# Editing a nanobody against the pyocin activator protein PrtN

The nanobody in this study covers a mixed surface on the pyocin activator protein PrtN from Rhodobacterales. On one side is an N-terminal helix bearing both charged and aliphatic side chains. Beside it, loops and strands display aromatic rings, a proline and a leucine. None of the binders described here has been made or assayed, so every structure and every effect on binding is a prediction.

Target sequence: MDTTELLLKHYGFRPYIPLAEAGSLWGHTEKTMKDKIDSGEIRLPYFTSDGKQKSVKLVRVANIATILDQRSAEADREFAKLWS

Starting nanobody: QVQLVESGGGSVQAGGSLRLSCAASGYTSSIDFMGWFRQAPGKEREGVAALRTSSGSPYYADSVKGRFTVSLDNAKNTVYLQMNSLKPEDTALYYCAALNLSLPSRDLGFDWNYWGQGTQVTVSA

This is the structural model for those sequences.
Amino acid sequence: MDTTELLLKHYGFRPYIPLAEAGSLWGHTEKTMKDKIDSGEIRLPYFTSDGKQKSVKLVRVANIATILDQRSAEADREFAKLWS
Amino acid sequence: QVQLVESGGGSVQAGGSLRLSCAASGYTSSIDFMGWFRQAPGKEREGVAALRTSSGSPYYADSVKGRFTVSLDNAKNTVYLQMNSLKPEDTALYYCAALNLSLPSRDLGFDWNYWGQGTQVTVSA
């Protein structure tokens, strides 16, 4: 089961979720997530269903999976250095 | 541009089995996931089981794990849901759905791209 499959299962089969809900993976509030995305620290595009800033902010589950896979691959490389 | 047609719904007593089928037609080569959702009266629609079409790798809601099996017949572009040990709480309208991760949501519902019309499953005590 790949990361996208795992996250789809975790999020009740939803391919898009609210930014506030995604933030729990970082231990962040919606505001903190938004600030870090806007600053470029977290490369997770968000959008609203109607284009309005006051509407619920959404993210693609597949994009979360990509970030997690990139971070996991980075951690694996650092671990391999310690054991080489 | 993908049409989904469910069949196999019906009435059964608790403990019984049913097998749902969902035939896909149209541009099915672009579909990344196929799966089953259900909606009981007065409840929100919920995911039941799905699989990645390229590998057949399945995943299940906790409420059905061990009782339901989702599978794909690539030659027929048909996904199945084998439902065993059925319970009254499994009573619902069951929908087949398909997801293409590359498509933007056409209806802006930010949900799966294609849906069947549903097939009723009724489990009596």
């Amino acid at each position: 089961m790949d990361t996208t499959e795992l996250l789809l299962k975790h999020y009740g089969f939803r391919p898009y979720i609210p930014l506030a809900e995604a933030g729990s993976l970082w231990g962040h509030t919606e505001k903190t997530m938004k600030d870090k995305i806007d600053s470029g620290e977290i490369r997770l595009p968000y959008f609203t269903s109607d284009g309005k800033q006051k509407s619920v902010k959404l993210v693609r589950v597949a994009n979360i999976a990509t970030i997690l896979d990139q971070r996991s691959a980075e951690a694996d490389r650092e671990f391999a250095k310690l054991w080489s | 541009q993908v049409q989904l047609v469910e069949s196999g719904g019906g009435s059964v007593q608790a403990g019984g089995s049913l097998r749902l089928s969902c035939a896909a037609s149209g541009y099915t080569s672009s579909i990344d996931f196929m799966g089953w959702f259900r909606q009981a009266p007065g409840k929100e629609r919920e995911g039941v089981a799905a699989l990645r079409t390229s590998s057949g790798s399945p995943y299940y809601a906790d409420s059905v794990k061990g009782r339901f099996t989702v599978s794909l017949d690539n030659a027929k572009n048909t996904v199945y849901l084998q439902m065993n040990s059925l319970k009254p709480e499994d009573t619902a309208l069951y929908y087949c759905a398909a997801l293409n991760l590359s498509l933007p949501s056409r209806d802006l519902g930010f949900d799966w791209n294609y849906w069947g019309q549903g097939t009723q499953v009724t489990v009596s005590a």

Residues are numbered sequentially along each chain, not by an antibody scheme. At the start, the binder's CDR2 meets the charged end of the site: Arg52 forms salt bridges with target Asp2 and Glu5, and Ser57 hydrogen-bonds to the same glutamate. Binder Phe33 rests on the helix, while binder Phe37, Ala50 and Tyr59 surround target Phe13. CDR3 reaches across target Pro15, Tyr16, Phe47 and their neighbours. Each round edits the best binder so far, called the parent.

Round 1. Leu103→Ser replaces a CDR3 leucine that only grazes target Tyr16 and Arg60. Computed binding goes up, and the variant becomes the parent. The serine has no lasting contact with the target, and binder Arg52 stops packing against target Glu5. The contacts do not explain the gain, though a small polar residue may suit a position where leucine buries little surface.

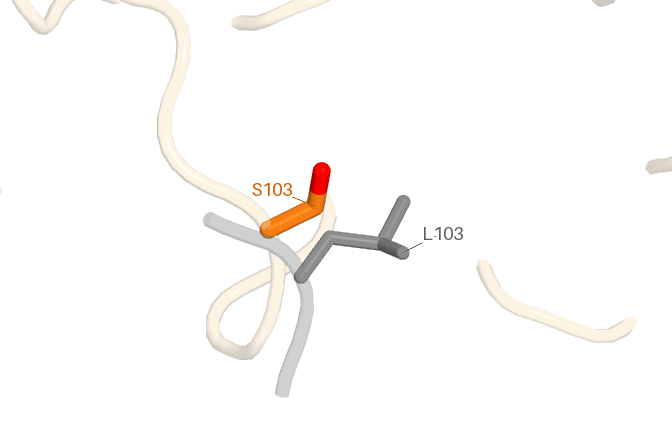
Leu103→Ser is shown with the old side chain in gray and the new in orange; target residues, blue in close-ups, are too distant to appear here. Each close-up shows one of several predicted models, with close polar atoms joined by dashes; the text goes by what most predictions agree on, which may be fewer bonds.

Round 2. Tyr59→Trp, Leu101→Ile and Asp111→Asn are made together. Binder Tyr59 lies against target Met1, Glu5, Leu8, Lys9 and Phe13. In CDR3, Leu101 has a backbone hydrogen bond to target Arg60, and Asp111 brushes target Pro15. The result is a large predicted loss, so the parent stays. The variant cannot be placed reliably on the target. Tryptophan may be too bulky beside the helix, but any of the edits could be responsible.

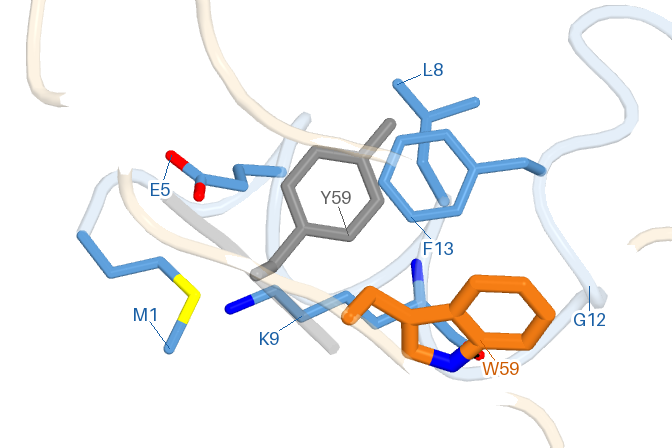
Tyr59→Trp is shown with target Met1, Glu5, Leu8, Lys9, Gly12 and Phe13.

Round 3. The edits are Tyr59→Glu, Gly109→Pro and Phe110→Leu. Binder Tyr59 covers the target's helix and Phe13. In CDR3, Gly109 has no regular partner, while Phe110 sits on target Tyr16, Phe47, Ser49 and Leu58. Predicted affinity increases, and all three edits are carried forward. Glu59 makes a backbone hydrogen bond to target Glu5 and lies against target Glu5, Lys9 and Phe13. Leu110 retains target Tyr16 and Phe47, and binder Leu99 now reaches target Leu8. Pro109 stays off the target but may stiffen the loop. This round alone cannot divide the credit.

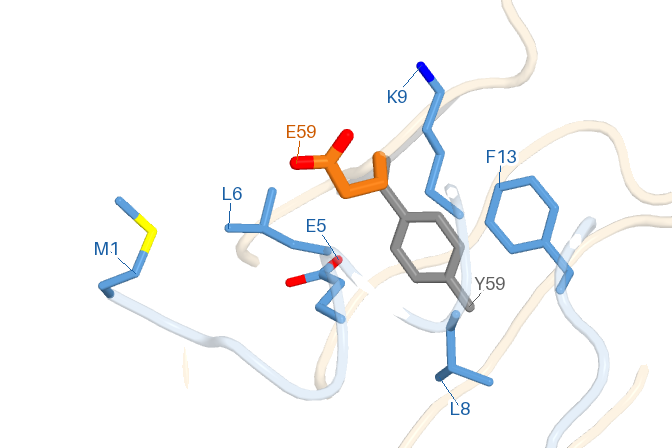
Tyr59→Glu is shown with target Met1, Glu5, Leu6, Leu8, Lys9 and Phe13.

Round 4. Arg106→Tyr changes a CDR3 residue that has no persistent contact with the target. Computed binding is essentially unchanged, and the parent is kept. The tyrosine settles against target Phe47, but binder Leu101 loses its backbone hydrogen bond to target Arg60. The new aromatic contact and the lost bond may roughly cancel.

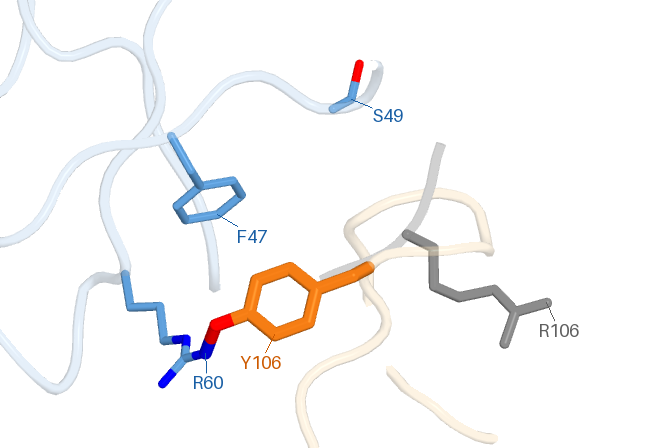
Arg106→Tyr is shown with target Phe47, Ser49 and Arg60.

Round 5. Ser57→Lys replaces the CDR2 serine that hydrogen-bonds to target Glu5. Predicted affinity decreases sharply, and the edit is dropped. The lysine forms a salt bridge with target Asp2, and binder Arg52 gains packing and a salt bridge with target Glu5. However, binder Glu59 loses its backbone bond to that glutamate, and binder Leu99 leaves target Leu8. Exposed salt bridges compete with water, so they may be poor compensation for a disturbed fit.

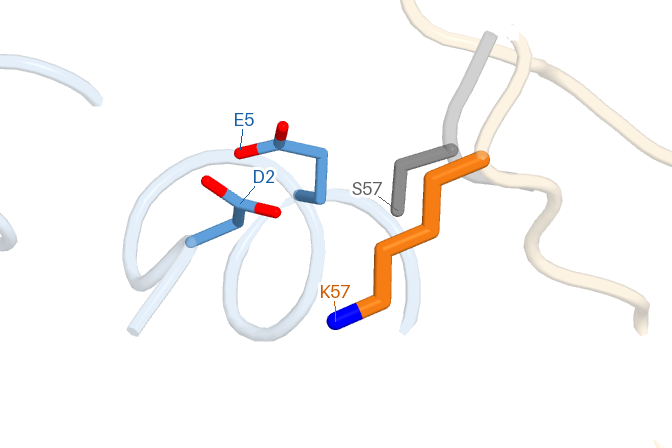
Ser57→Lys is shown with target Asp2 and Glu5.

Round 6. Glu59→Tyr restores the original CDR2 residue, replacing a glutamate that touches target Glu5, Lys9 and Phe13. Computed binding goes down steeply, and the parent keeps its glutamate. No dependable binding position emerges for the variant. This single edit shows that Glu59 matters once Pro109 and Leu110 are present. Tyrosine is tolerated with the earlier CDR3, so the two loops probably influence each other's fit.

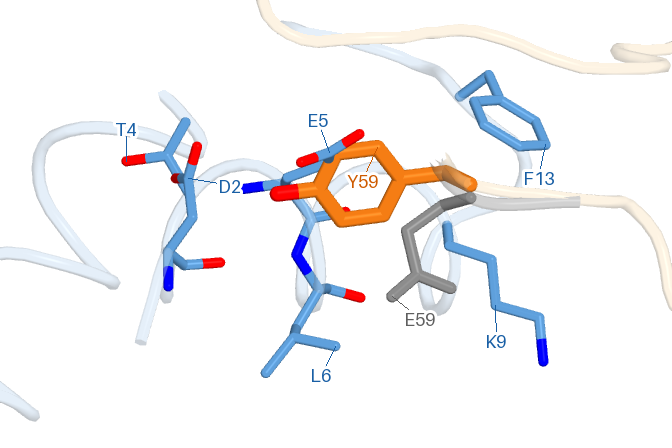
Glu59→Tyr is shown with the variant laid onto the parent's pose, beside target Asp2, Thr4, Glu5, Leu6, Lys9 and Phe13.

Round 7. Arg52→Ile exchanges the CDR2 arginine that rests on target Asp2 and forms a salt bridge with it. A large predicted loss follows, and the parent stands. The nanobody is modelled in a different orientation, with Ile52 against target Tyr16 and Phe47. The arginine's positive charge probably helps align CDR2 with the acidic start of the target, which a hydrocarbon side chain cannot do.

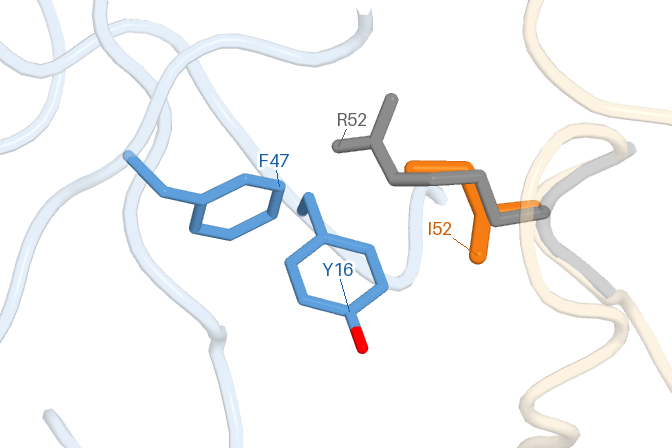
Arg52→Ile is shown with the parent laid onto the variant's pose, beside target Tyr16 and Phe47.

Round 8. Leu110→Asp alters the CDR3 leucine lying on target Tyr16 and Phe47. Predicted affinity decreases greatly, so leucine is retained. The aspartate only skims target Pro15 and Tyr16. Binder Pro109 now meets target Ser49 and Leu58, while binder Glu59 loses its backbone bond and has its charge close to that of target Glu5. A short, charged side chain is likely a poor match for the aromatic surface that leucine covers.

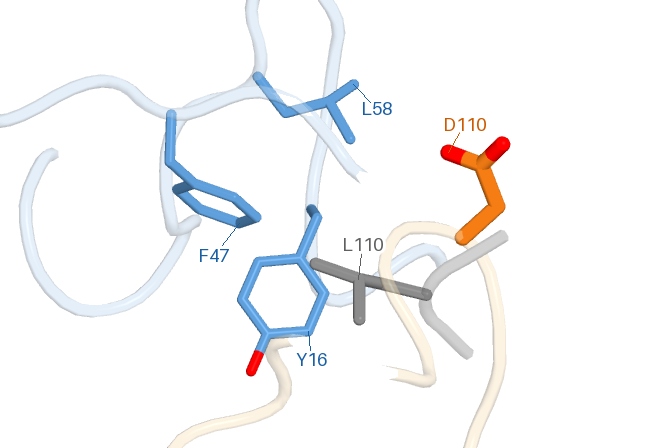
Leu110→Asp is shown with target Tyr16, Phe47 and Leu58.

Round 9. Asp107→Gly removes a CDR3 side chain with no stable partner on the target. Computed binding holds about level, and the edit is not taken up. Glycine also stays clear of the target, and the only added contact is between binder Glu59 and target Met1. The aspartate appears to contribute little in this parent.

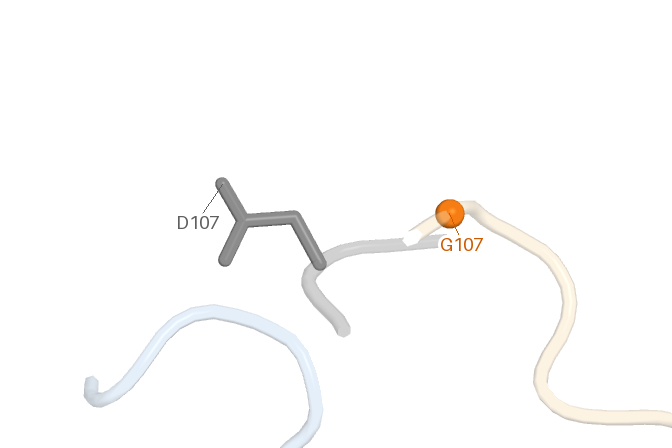
Asp107→Gly is shown with the parent laid onto the variant's pose and no target residue near enough to draw.

Round 10. Leu99→Glu changes a residue at the start of CDR3 that nestles against target Leu8 and Pro15. The predicted loss is large, and the parent is unchanged. The modelled complex is too uncertain for new contacts to be read. A plausible cause is the cost of stripping water from a carboxylate between two nonpolar residues.

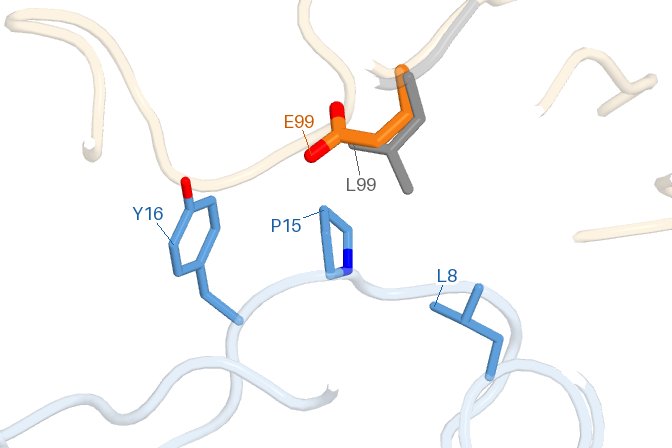
Leu99→Glu is shown with target Leu8, Pro15 and Tyr16.

Round 11. Leu51→Tyr and Glu59→Arg in CDR2 are combined with Leu108→Ser in CDR3. The two leucines make glancing contact with target Glu5 and Ser49, respectively, and Glu59 lies against target Glu5, Lys9 and Phe13. Computed binding goes down by a wide margin, and all three edits are discarded. Arg59 forms a salt bridge with target Glu5 and touches target Leu6 and Lys9, while Tyr51 and Ser108 find no lasting partner. Binder Leu110 comes away from target Tyr16 and Phe47. That lost packing may outweigh the new charge pair, although it cannot be traced to one edit.

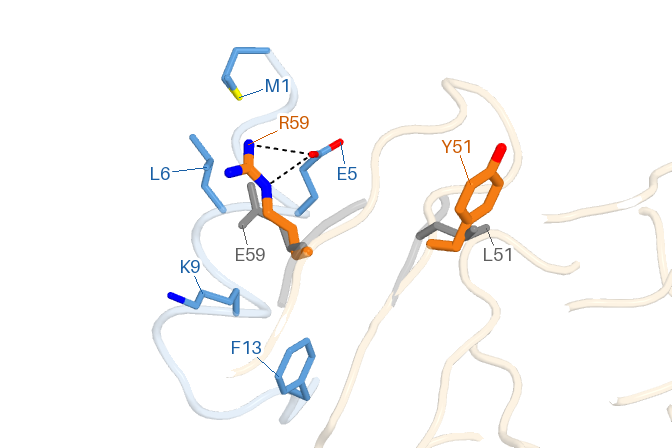
Glu59→Arg and Leu51→Tyr are shown with target Met1, Glu5, Leu6, Lys9 and Phe13.

Round 12. The edits are Pro58→Ile, Leu99→Lys and Ser105→Trp. Pro58 in CDR2 lightly touches target Glu5. In CDR3, Leu99 rests on target Leu8 and Pro15, and Ser105 has no consistent contact. Predicted affinity decreases markedly, so the parent remains. The variant has no trustworthy placement. A charge at position 99 is a reasonable suspect given round 10, but the other edits may contribute.

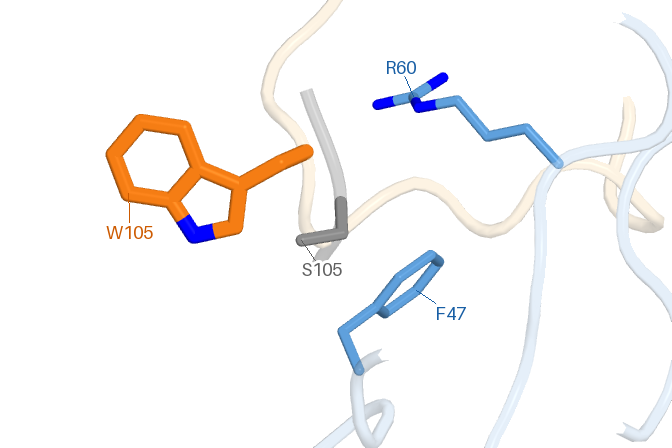
Ser105→Trp is shown with the variant laid onto the parent's pose, beside target Phe47 and Arg60.

Round 13. Asp111→Phe replaces a CDR3 aspartate that just reaches target Pro15 and Tyr16. This brings a predicted gain, and the variant becomes the parent. The ring packs against target Pro15, Tyr16 and Leu58, probably burying a largely nonpolar patch that aspartate suits poorly. The rest of the interface adjusts as well. Binder Arg52 regains its packing and salt bridge with target Glu5, while binder Glu59 loses its backbone bond and sits near that residue's like charge. Binder Phe33 and Leu99 give up target Thr4 and Leu8, respectively.

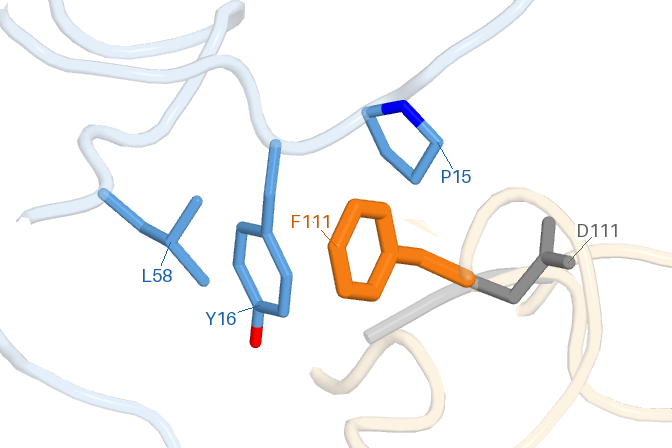
Asp111→Phe is shown with target Pro15, Tyr16 and Leu58.

Round 14. Leu99→Ile swaps the CDR3 leucine, now resting on target Pro15, for its isomer. Computed binding goes down sharply, and leucine stays. No reliable complex is available to show why. Isoleucine is similarly hydrophobic but branches closer to the backbone, which suggests that this position depends on shape as well as nonpolar character.

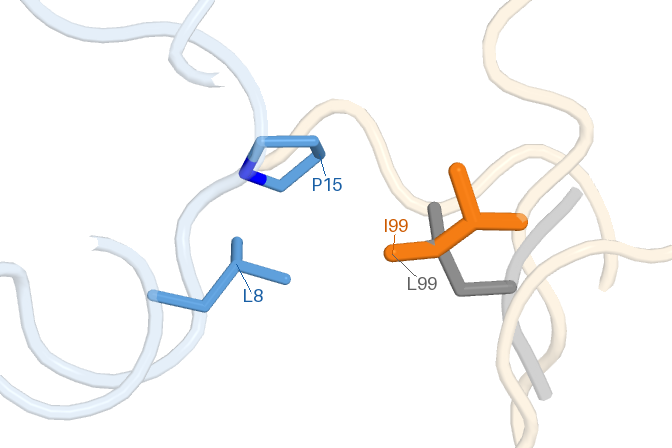
Leu99→Ile is shown with target Leu8 and Pro15.

Round 15. Pro104→Gly edits a CDR3 proline that, in this parent, lies against target Pro15 and Tyr16. The outcome is a large predicted loss, and the proline is kept. The variant's position on the target is uncertain. Glycine removes the ring's contact surface and frees the backbone, and either effect could unsettle the loop.

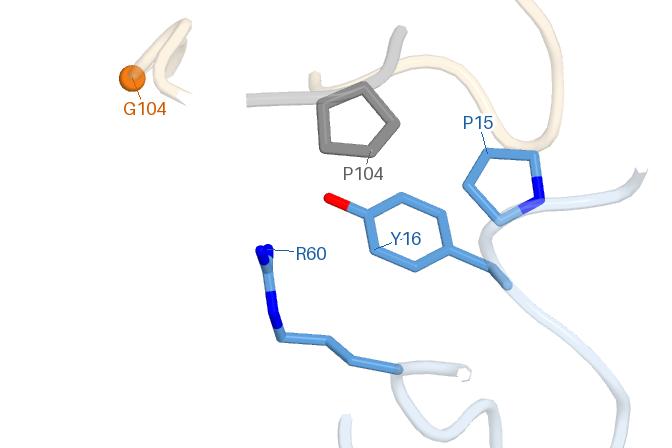
Pro104→Gly is shown with the variant laid onto the parent's pose, beside target Pro15, Tyr16 and Arg60.

Round 16. Leu110→Val shortens a CDR3 side chain that now leans on target Arg14. Predicted affinity decreases steeply, leaving the parent in place. Valine makes only faint contact with target Phe13, Arg14 and Pro15. Binder Arg106 loses its packing against target Ser49, and binder Lys65 comes near the like charge of target Lys9. Valine may lack the reach or shape to keep the loop seated.

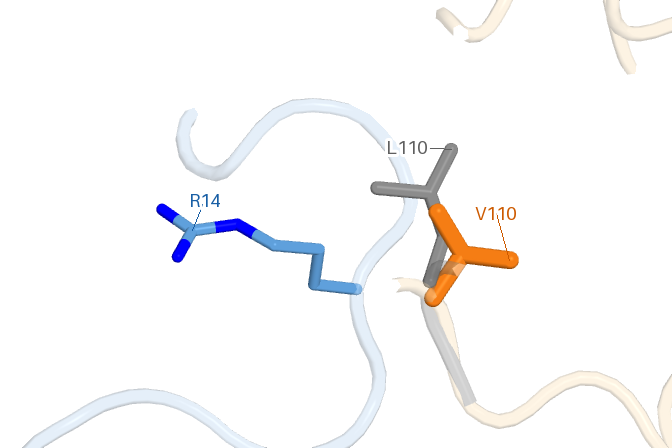
Leu110→Val is shown with target Arg14.

Round 17. Ser55→Lys, Ser57→Asn and Leu110→Ile come together. In CDR2, Ser55 grazes target Glu5 and Ser57 hydrogen-bonds to it, while Leu110 in CDR3 contacts target Arg14. There is a large predicted loss, and none of the edits is adopted. The variant cannot be positioned with confidence. Single edits at positions 57 and 110 are costly in earlier rounds, so both are suspects, but their effects cannot be separated from each other or from that of Lys55.

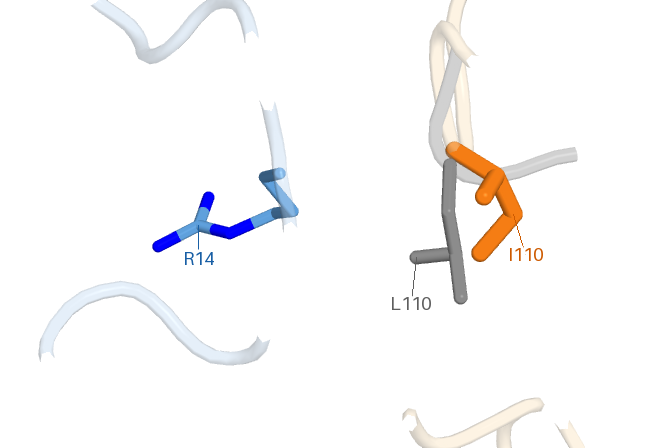
Leu110→Ile is shown with target Arg14.

The best design overall is the parent from round 13, carrying Tyr59→Glu, Leu103→Ser, Gly109→Pro, Phe110→Leu and Asp111→Phe. It shows a large predicted gain over the start, and its interface is modelled with moderate confidence.

Final nanobody: QVQLVESGGGSVQAGGSLRLSCAASGYTSSIDFMGWFRQAPGKEREGVAALRTSSGSPEYADSVKGRFTVSLDNAKNTVYLQMNSLKPEDTALYYCAALNLSSPSRDLPLFWNYWGQGTQVTVSA

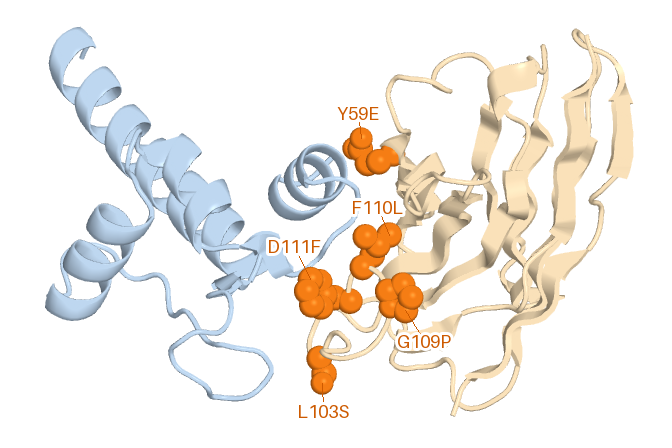
The final complex is shown with the target in pale blue, the binder in pale orange and the side chains that differ from the start as orange spheres.

At the target's N-terminal end, the predictions favor specific polar partners: a positive Arg52 on the binder for target Asp2 and Glu5, and a small, hydrogen-bonding Ser57 for target Glu5. With the final CDR3 residues at 109 and 110, they prefer glutamate to tyrosine at binder position 59, despite the nearby negative charge. Binder Asp62 pairs with target Lys9. Binder Phe33 covers the helix, Phe37 and Ala50 meet the ring of target Phe13, and binder Trp112 hydrogen-bonds to its backbone, although no round tests these last five binder positions.

Around target Arg14, Pro15, Tyr16 and Leu58, the predictions favor nonpolar CDR3 side chains of particular shapes: an aromatic ring at 111, proline at 104, and leucine at 99 and 110. They disfavor charge or branching near the backbone at those two leucines, glycine at 104, isoleucine at 52 and lysine at 57. They also argue against trading existing packing for an extra salt bridge, since variants that make that trade have much weaker computed binding.